The target was a CENP-V/GFA domain-containing protein from Gammaproteobacteria.

Target sequence: MIEVSCHCGNIKITVPATTETVTSCNCSACSKYASLWAYFSPTEVTINAAKDAISSYCWGYKTLEFHHCNNCGCLTHYTPTKIGNQNRMAVNFRLVNPNIIRSLRTRCVDGAADTWVEIKP

Starting antibody Fv, with VH and VL each numbered sequentially: VH: QVQLVQSGAEVKKPGSSVKVSCKASGYNFNTYVISWVRQAPGQGLEYLGYINLYFDIKNYNDKFKGRVTITADKSTSTAYMELSSLRSEDTAVYYCARLLTSDGKGRSDVWGQGTMVTVSS VL: DVVMTQSPLSLPVTLGQPASISCRSSQSVLDPFNANSLYWFQQRPGQSPRRLIYKAFNRDSGVPDRFSGSGSGTDFTLKISRVEAEDVGVYYCMQSFESPQTFGQGTKLEIK

Nothing was measured at the bench, so all structures and effects on binding are computed predictions.

The first variant was VL S99A, in CDR-L3, where the serine only grazed target V117. Predicted affinity stayed about the same. The alanine grazed V117 too, and a backbone hydrogen bond between VH S102 and target A112 was lost. The hydroxyl at VL 99 seemed to matter little, and the starting design remained the best so far.

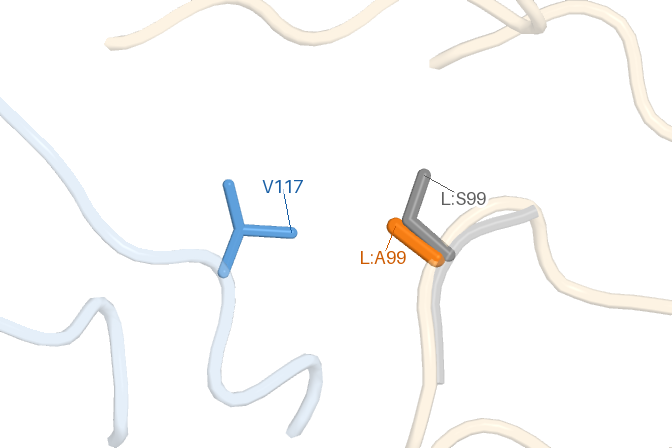
VL S99A beside target V117, with the old side chain in gray, the new one in orange and the target in blue. The close-ups each come from a single predicted structure, whose polar contacts are dashed; the text follows the consensus of the predictions, so the two can differ.

VL F97Y added a hydroxyl to a CDR-L3 ring that rested on target W116. In this binder, the change improved predicted binding. The tyrosine still lay against W116, while VH T101 gained packing on target Y61 and hydrogen bonds to target Y61 and D114. VH S102 lost part of its hold on target A112. The benefit may have come indirectly, through this resettling of CDR-H3. The change was carried forward.

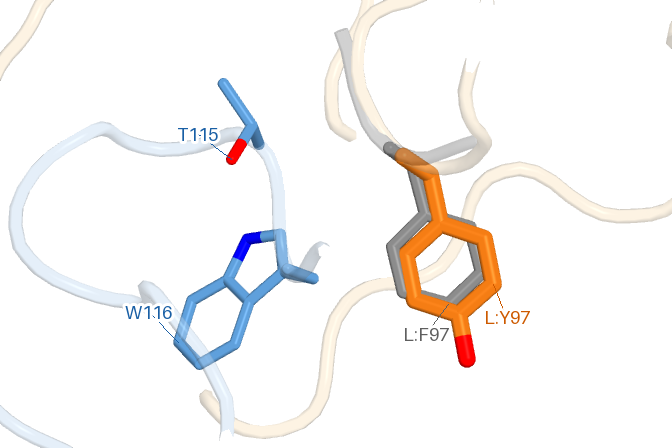
VL F97Y with target T115 and W116.

VH L100T+K105F altered CDR-H3, where the leucine had brushed target A113 and T115 and the lysine had brushed target Y61. Modelled binding was down against the best design so far. The threonine made only light contact with target Y61 and D114, and the phenylalanine settled on target W59 and G60. VH T101 lost its contacts with Y61 and D114, which may have outweighed the new packing. The changes were not separated, and both were dropped.

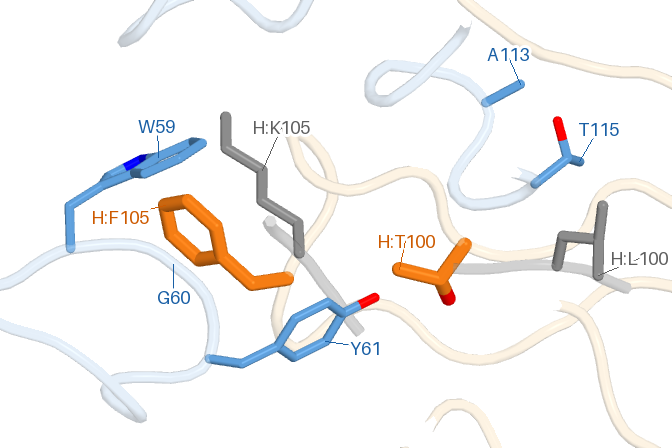
VH L100T+K105F with target W59, G60, Y61, A113 and T115.

VL K55R replaced a CDR-L2 lysine that lay against target Y61 and formed a salt bridge with target D114. The predicted effect, judged against the best design so far, was a large reduction in binding. Arginine kept both interactions, but contacts shifted elsewhere. Despite some added packing, the hydrogen bonds from VH Y50 to target T115 and from VH T101 to Y61 disappeared, and VH N59 left target V117. The bulkier charged group probably fitted only by disturbing the wider interface, and lysine was retained.

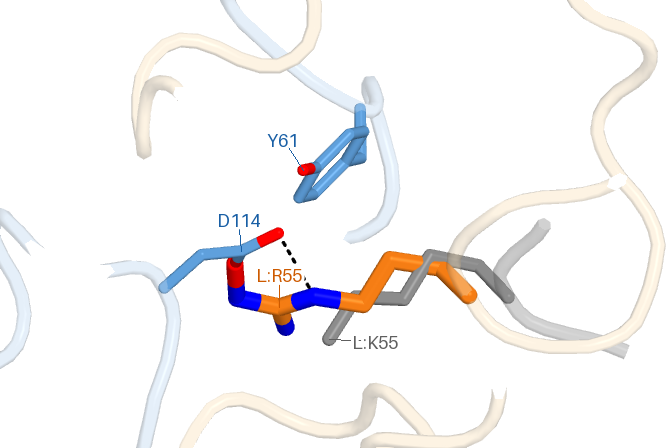
VL K55R with target Y61 and D114.

VH N52M exchanged a CDR-H2 asparagine that hydrogen-bonded to target D110. Introducing it gave a decline in computed binding. Methionine packed against target A112 and A113 but gave up the hydrogen bond. Nonpolar contact with small alanines apparently did not repay the loss of a polar partner for the carboxylate, and the variant was set aside.

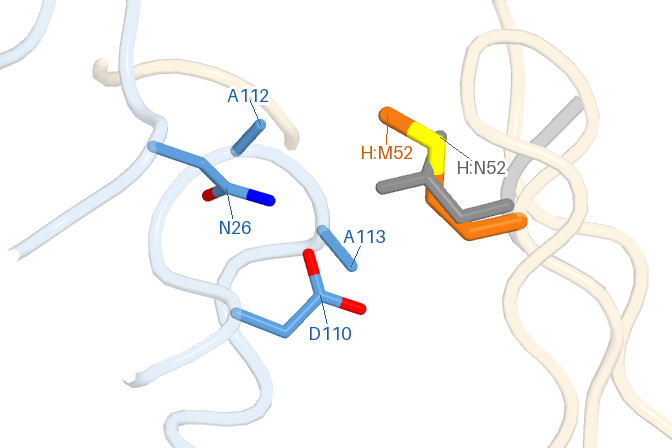
VH N52M with target N26, D110, A112 and A113.

VH F55L, also in CDR-H2, removed a ring that leaned on target N26. Compared with the best design so far, the variant was predicted to bind far worse. Leucine still reached N26, so the local contacts did not explain the size of the drop. Farther away, VH T101 stopped packing against target Y61 and VL S96 lost its hydrogen bond to the backbone of target D114, suggesting that the ring helped set the pose. Phenylalanine stayed.

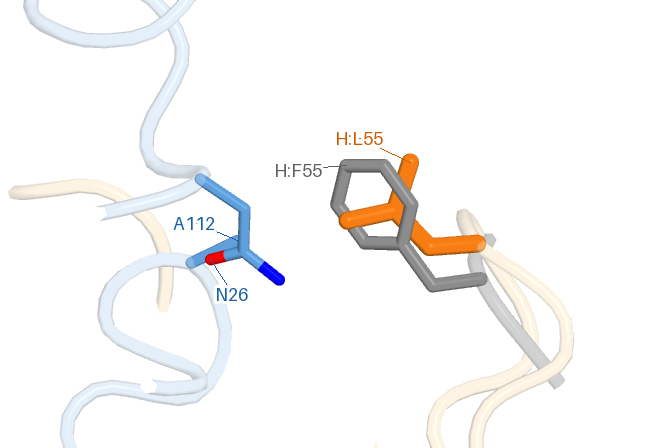
VH F55L with target N26 and A112.

VH V33A + VL Y97L shrank a CDR-H1 valine that sat against target A113 and the CDR-L3 tyrosine on target W116. Predicted affinity went down. The alanine hardly reached A113, whereas the leucine maintained contact with W116. VH S102 gained a hydrogen bond to the backbone of target A112, and VL A35 met target T63. Looser packing at A113 was a plausible cost, although neither change was tested alone. Neither was kept.

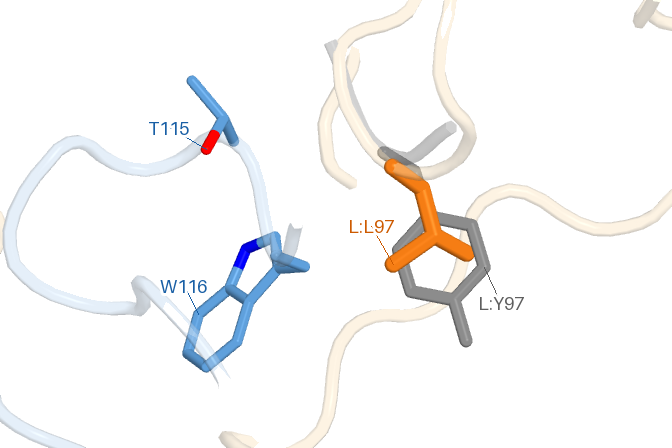
VL Y97L with target T115 and W116.

VL Q101S shortened a CDR-L3 glutamine that was in faint contact with target T115. Once in the binder, it impaired modelled binding. Serine had no stable contact with the target, and CDR-H3 rearranged: VH T101 lost its side-chain contacts with target Y61 and D114, while hydrogen bonds involving backbone formed at target Y61 and A112. The glutamine may have supported the neighbouring loop, and it was left in place.

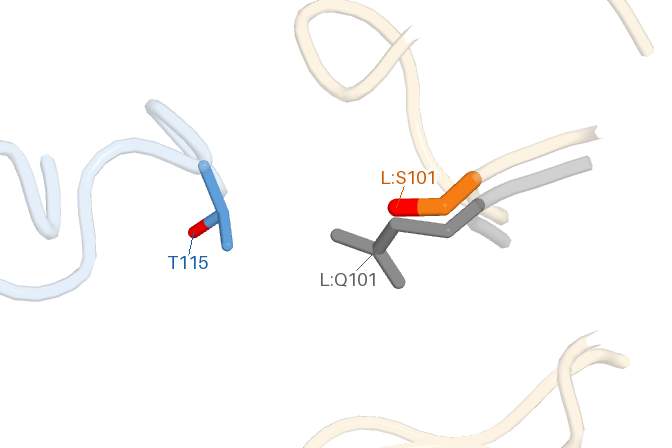
VL Q101S with target T115.

VL N58F+Y97V changed a CDR-L2 asparagine with no lasting target contact, along with the tyrosine on target W116. Computed binding was up against the best design so far. The phenylalanine reached target I83, while the valine only skimmed target T115 and W116. VL A35 gained contact with target T63, and VL N34 stopped packing against target N85. The new hydrophobic contact could have helped, but the gain belonged to the pair. An aromatic ring at VL 97 was evidently dispensable in this setting, and both changes were carried forward.

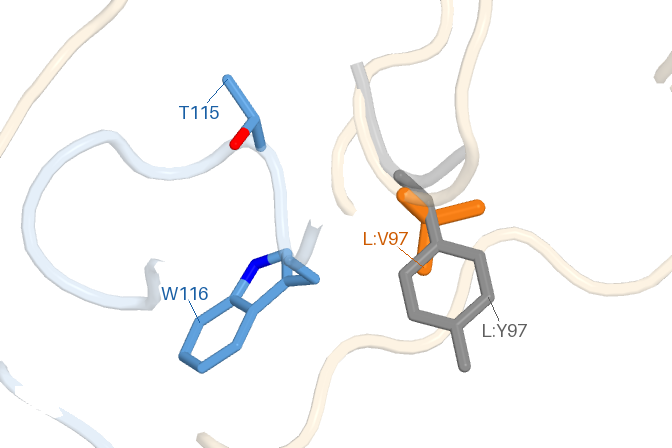
VL Y97V with target T115 and W116.

VL D31N neutralised a CDR-L1 aspartate that lay on target W116, hydrogen-bonded through its backbone to target R88 and sat near the like charge of target D114. Its effect on predicted binding, relative to the best design so far, was a reduction. Asparagine preserved the W116 and R88 contacts. D114 gained a hydrogen bond from VL S37 but lost the one from VH T101, and VH D103 came away from target W59. Relieving the apparent repulsion may have cost more in the surrounding network than it saved, so aspartate remained.

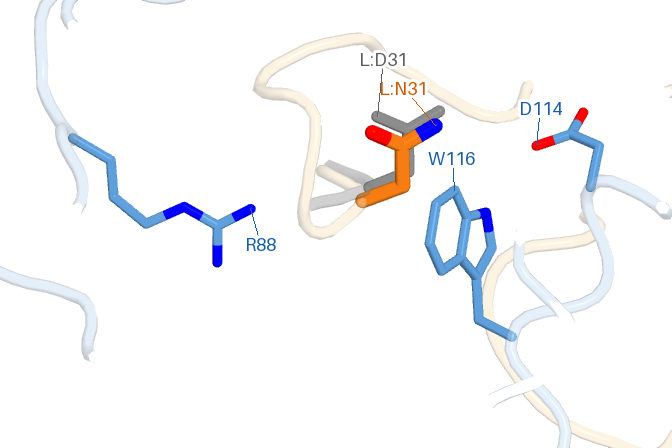
VL D31N with target R88, D114 and W116.

VH G106A + VL F33L combined changes in CDR-H3 and CDR-L1. The glycine had just reached target Y61, and the phenylalanine had nestled among target C27, C30, L64 and W116, with a backbone hydrogen bond to target T63. Introducing the pair gave a large improvement in predicted binding. The alanine made no persistent target contact, and the leucine kept C30, L64 and W116. VL N34 now hydrogen-bonded to T63, and the backbone of VL P32 to target Y39. Leucine may have let CDR-L1 seat better, and alanine may have stiffened CDR-H3, but their shares were unresolved. Both were carried forward.

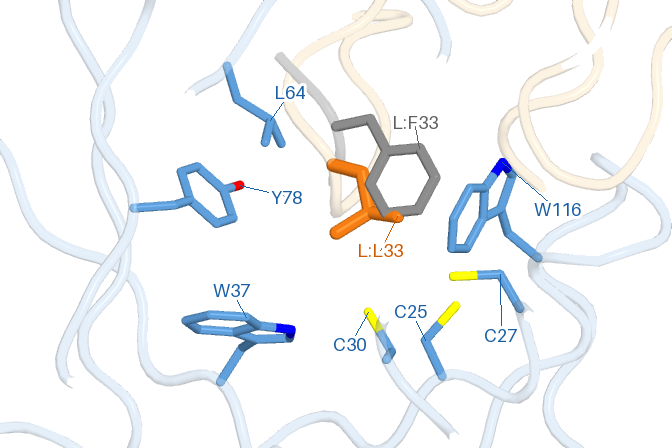
VL F33L with target C25, C27, C30, W37, L64, Y78 and W116.

VL L33V trimmed the leucine that touched target C30, L64 and W116. Against the best design so far, this variant was expected to bind far worse. Valine retained W116 and made a backbone hydrogen bond to target T63, but lost C30 and L64, while VL N34 slipped off target Y78. The shorter, beta-branched side chain probably could not reach far enough into this hydrophobic pocket. Leucine was kept.

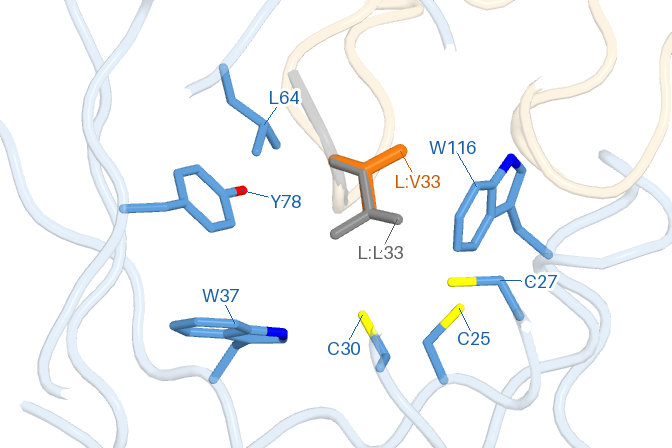
VL L33V with target C25, C27, C30, W37, L64, Y78 and W116.

VL N34D+F58I replaced a CDR-L1 asparagine that hydrogen-bonded to target T63 and lay against target L64 and Y78, together with the phenylalanine on target I83. Predicted affinity fell sharply. The aspartate formed a salt bridge with target R88 and hydrogen bonds to target Y78 and N85, but left T63 and L64. The isoleucine found no steady partner, and VL L33 also lost L64. The salt bridge may have drawn CDR-L1 out of position, though the missing I83 contact could have mattered as well. The pair was dropped.

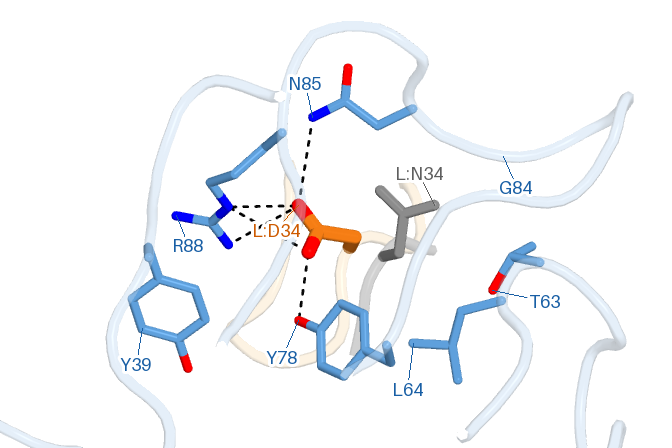
VL N34D with target Y39, T63, L64, Y78, G84, N85 and R88.

VH L100G + VL L33K changed the CDR-H3 leucine, which by then rested on target D114, and the CDR-L1 leucine among target C30, L64 and W116. Together they severely impaired modelled binding. Glycine made no sustained contact, while lysine lay along target C27, L64 and W116. VH T101 lost its hydrogen bond to target Y61, and VL N34 its packing against target Y78. A charge in a nonpolar pocket and a more flexible CDR-H3 were both plausible causes, and neither change was retained.

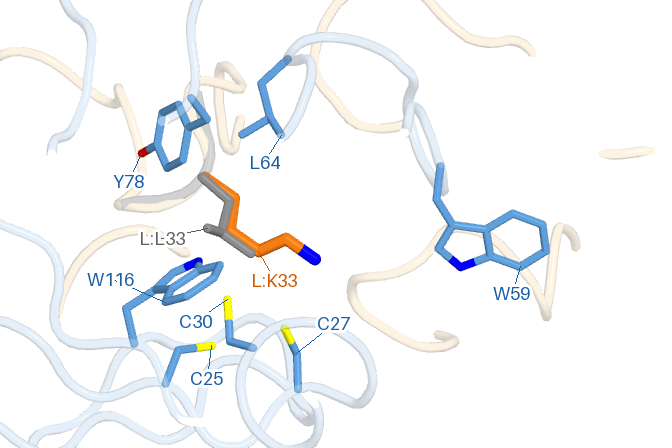
VL L33K with target C25, C27, C30, W59, L64, Y78 and W116.

VH I57Q + VL L33E replaced a CDR-H2 isoleucine that touched target D110 and I119, and the same CDR-L1 leucine. Computed binding was far down against the best design so far. Of the old packing partners, glutamine kept only I119 and glutamate only target W116. VL N34 lost its hydrogen bond to the backbone of target T63, and VH T101 its bond to target Y61. A carboxylate is costly to remove from water and probably suited the pocket poorly, although the VH change may have contributed. Both were discarded.

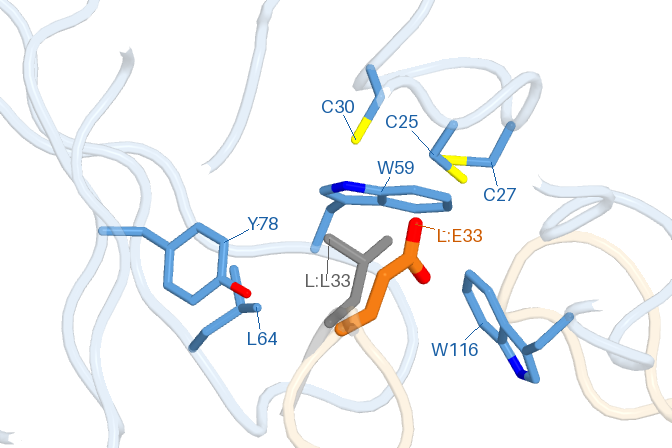
VL L33E with target C25, C27, C30, W59, L64, Y78 and W116.

VH L100N + VL S37I changed neighbours of target D114: the leucine that lay against it and a CDR-L1 serine that hydrogen-bonded to it. Judged against the best design so far, the effect was a large reduction in predicted binding. Asparagine packed against target A113 and D114 and hydrogen-bonded to the A113 backbone, while isoleucine leaned on target W116. VH T101 lost its hold on target Y61, and VH N52 came off A113. Depriving D114 of a hydroxyl partner, shifting CDR-H3, or both may have been responsible. The pair was not kept.

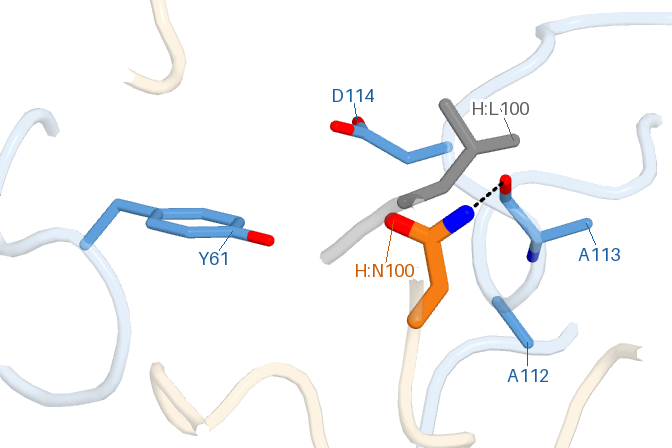
VH L100N with target Y61, A112, A113 and D114, the old binder laid onto the new pose.

The best design overall carried VH G106A + VL F33L+N58F+F97V relative to the start. It was predicted to bind far better than the starting design, and its interface was modelled with confidence.

Final sequence: VH: QVQLVQSGAEVKKPGSSVKVSCKASGYNFNTYVISWVRQAPGQGLEYLGYINLYFDIKNYNDKFKGRVTITADKSTSTAYMELSSLRSEDTAVYYCARLLTSDGKARSDVWGQGTMVTVSS VL: DVVMTQSPLSLPVTLGQPASISCRSSQSVLDPLNANSLYWFQQRPGQSPRRLIYKAFFRDSGVPDRFSGSGSGTDFTLKISRVEAEDVGVYYCMQSVESPQTFGQGTKLEIK

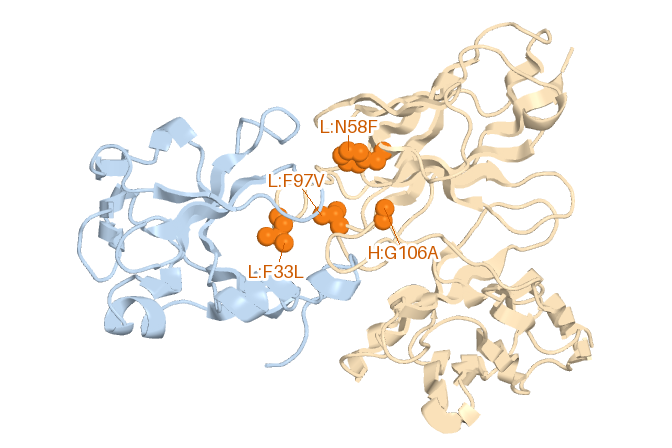
The whole final complex, with the target in pale blue, the binder in pale orange and the side chains that differ from the start as orange spheres.

Taken together, the predictions favored a hydrophobic side chain at VL 33 long enough to reach target C30, L64 and W116. Leucine served in the best design, valine did far worse, and so did the pairs containing lysine or glutamate. Beside it, the preferred design had a neutral asparagine at VL 34 holding target T63, and a phenylalanine at VL 58 covering target I83. Support for those two residues, as for VH A106 and VL V97, came only from paired changes.

Around target D114 and Y61, the predictions favored an intact polar network, with lysine at VL 55 and hydroxyls from VL S37, VL Y39 and VH T101, flanked by VH L100. Many of the poorer variants disturbed VH T101. Single changes also supported keeping aspartate at VL 31, glutamine at VL 101, a hydrogen-bonding asparagine at VH 52 for target D110, and an aromatic ring at VH 55 against target N26. VL 99 tolerated alanine.

The changes to avoid were those that underfilled the pocket or put charge into it, and those that traded a hydrogen bond to a target aspartate for nonpolar packing. Conservative-looking swaps at VL 55 and VH 55 were also costly, and neither a new salt bridge nor the removal of a like charge guaranteed better predicted binding.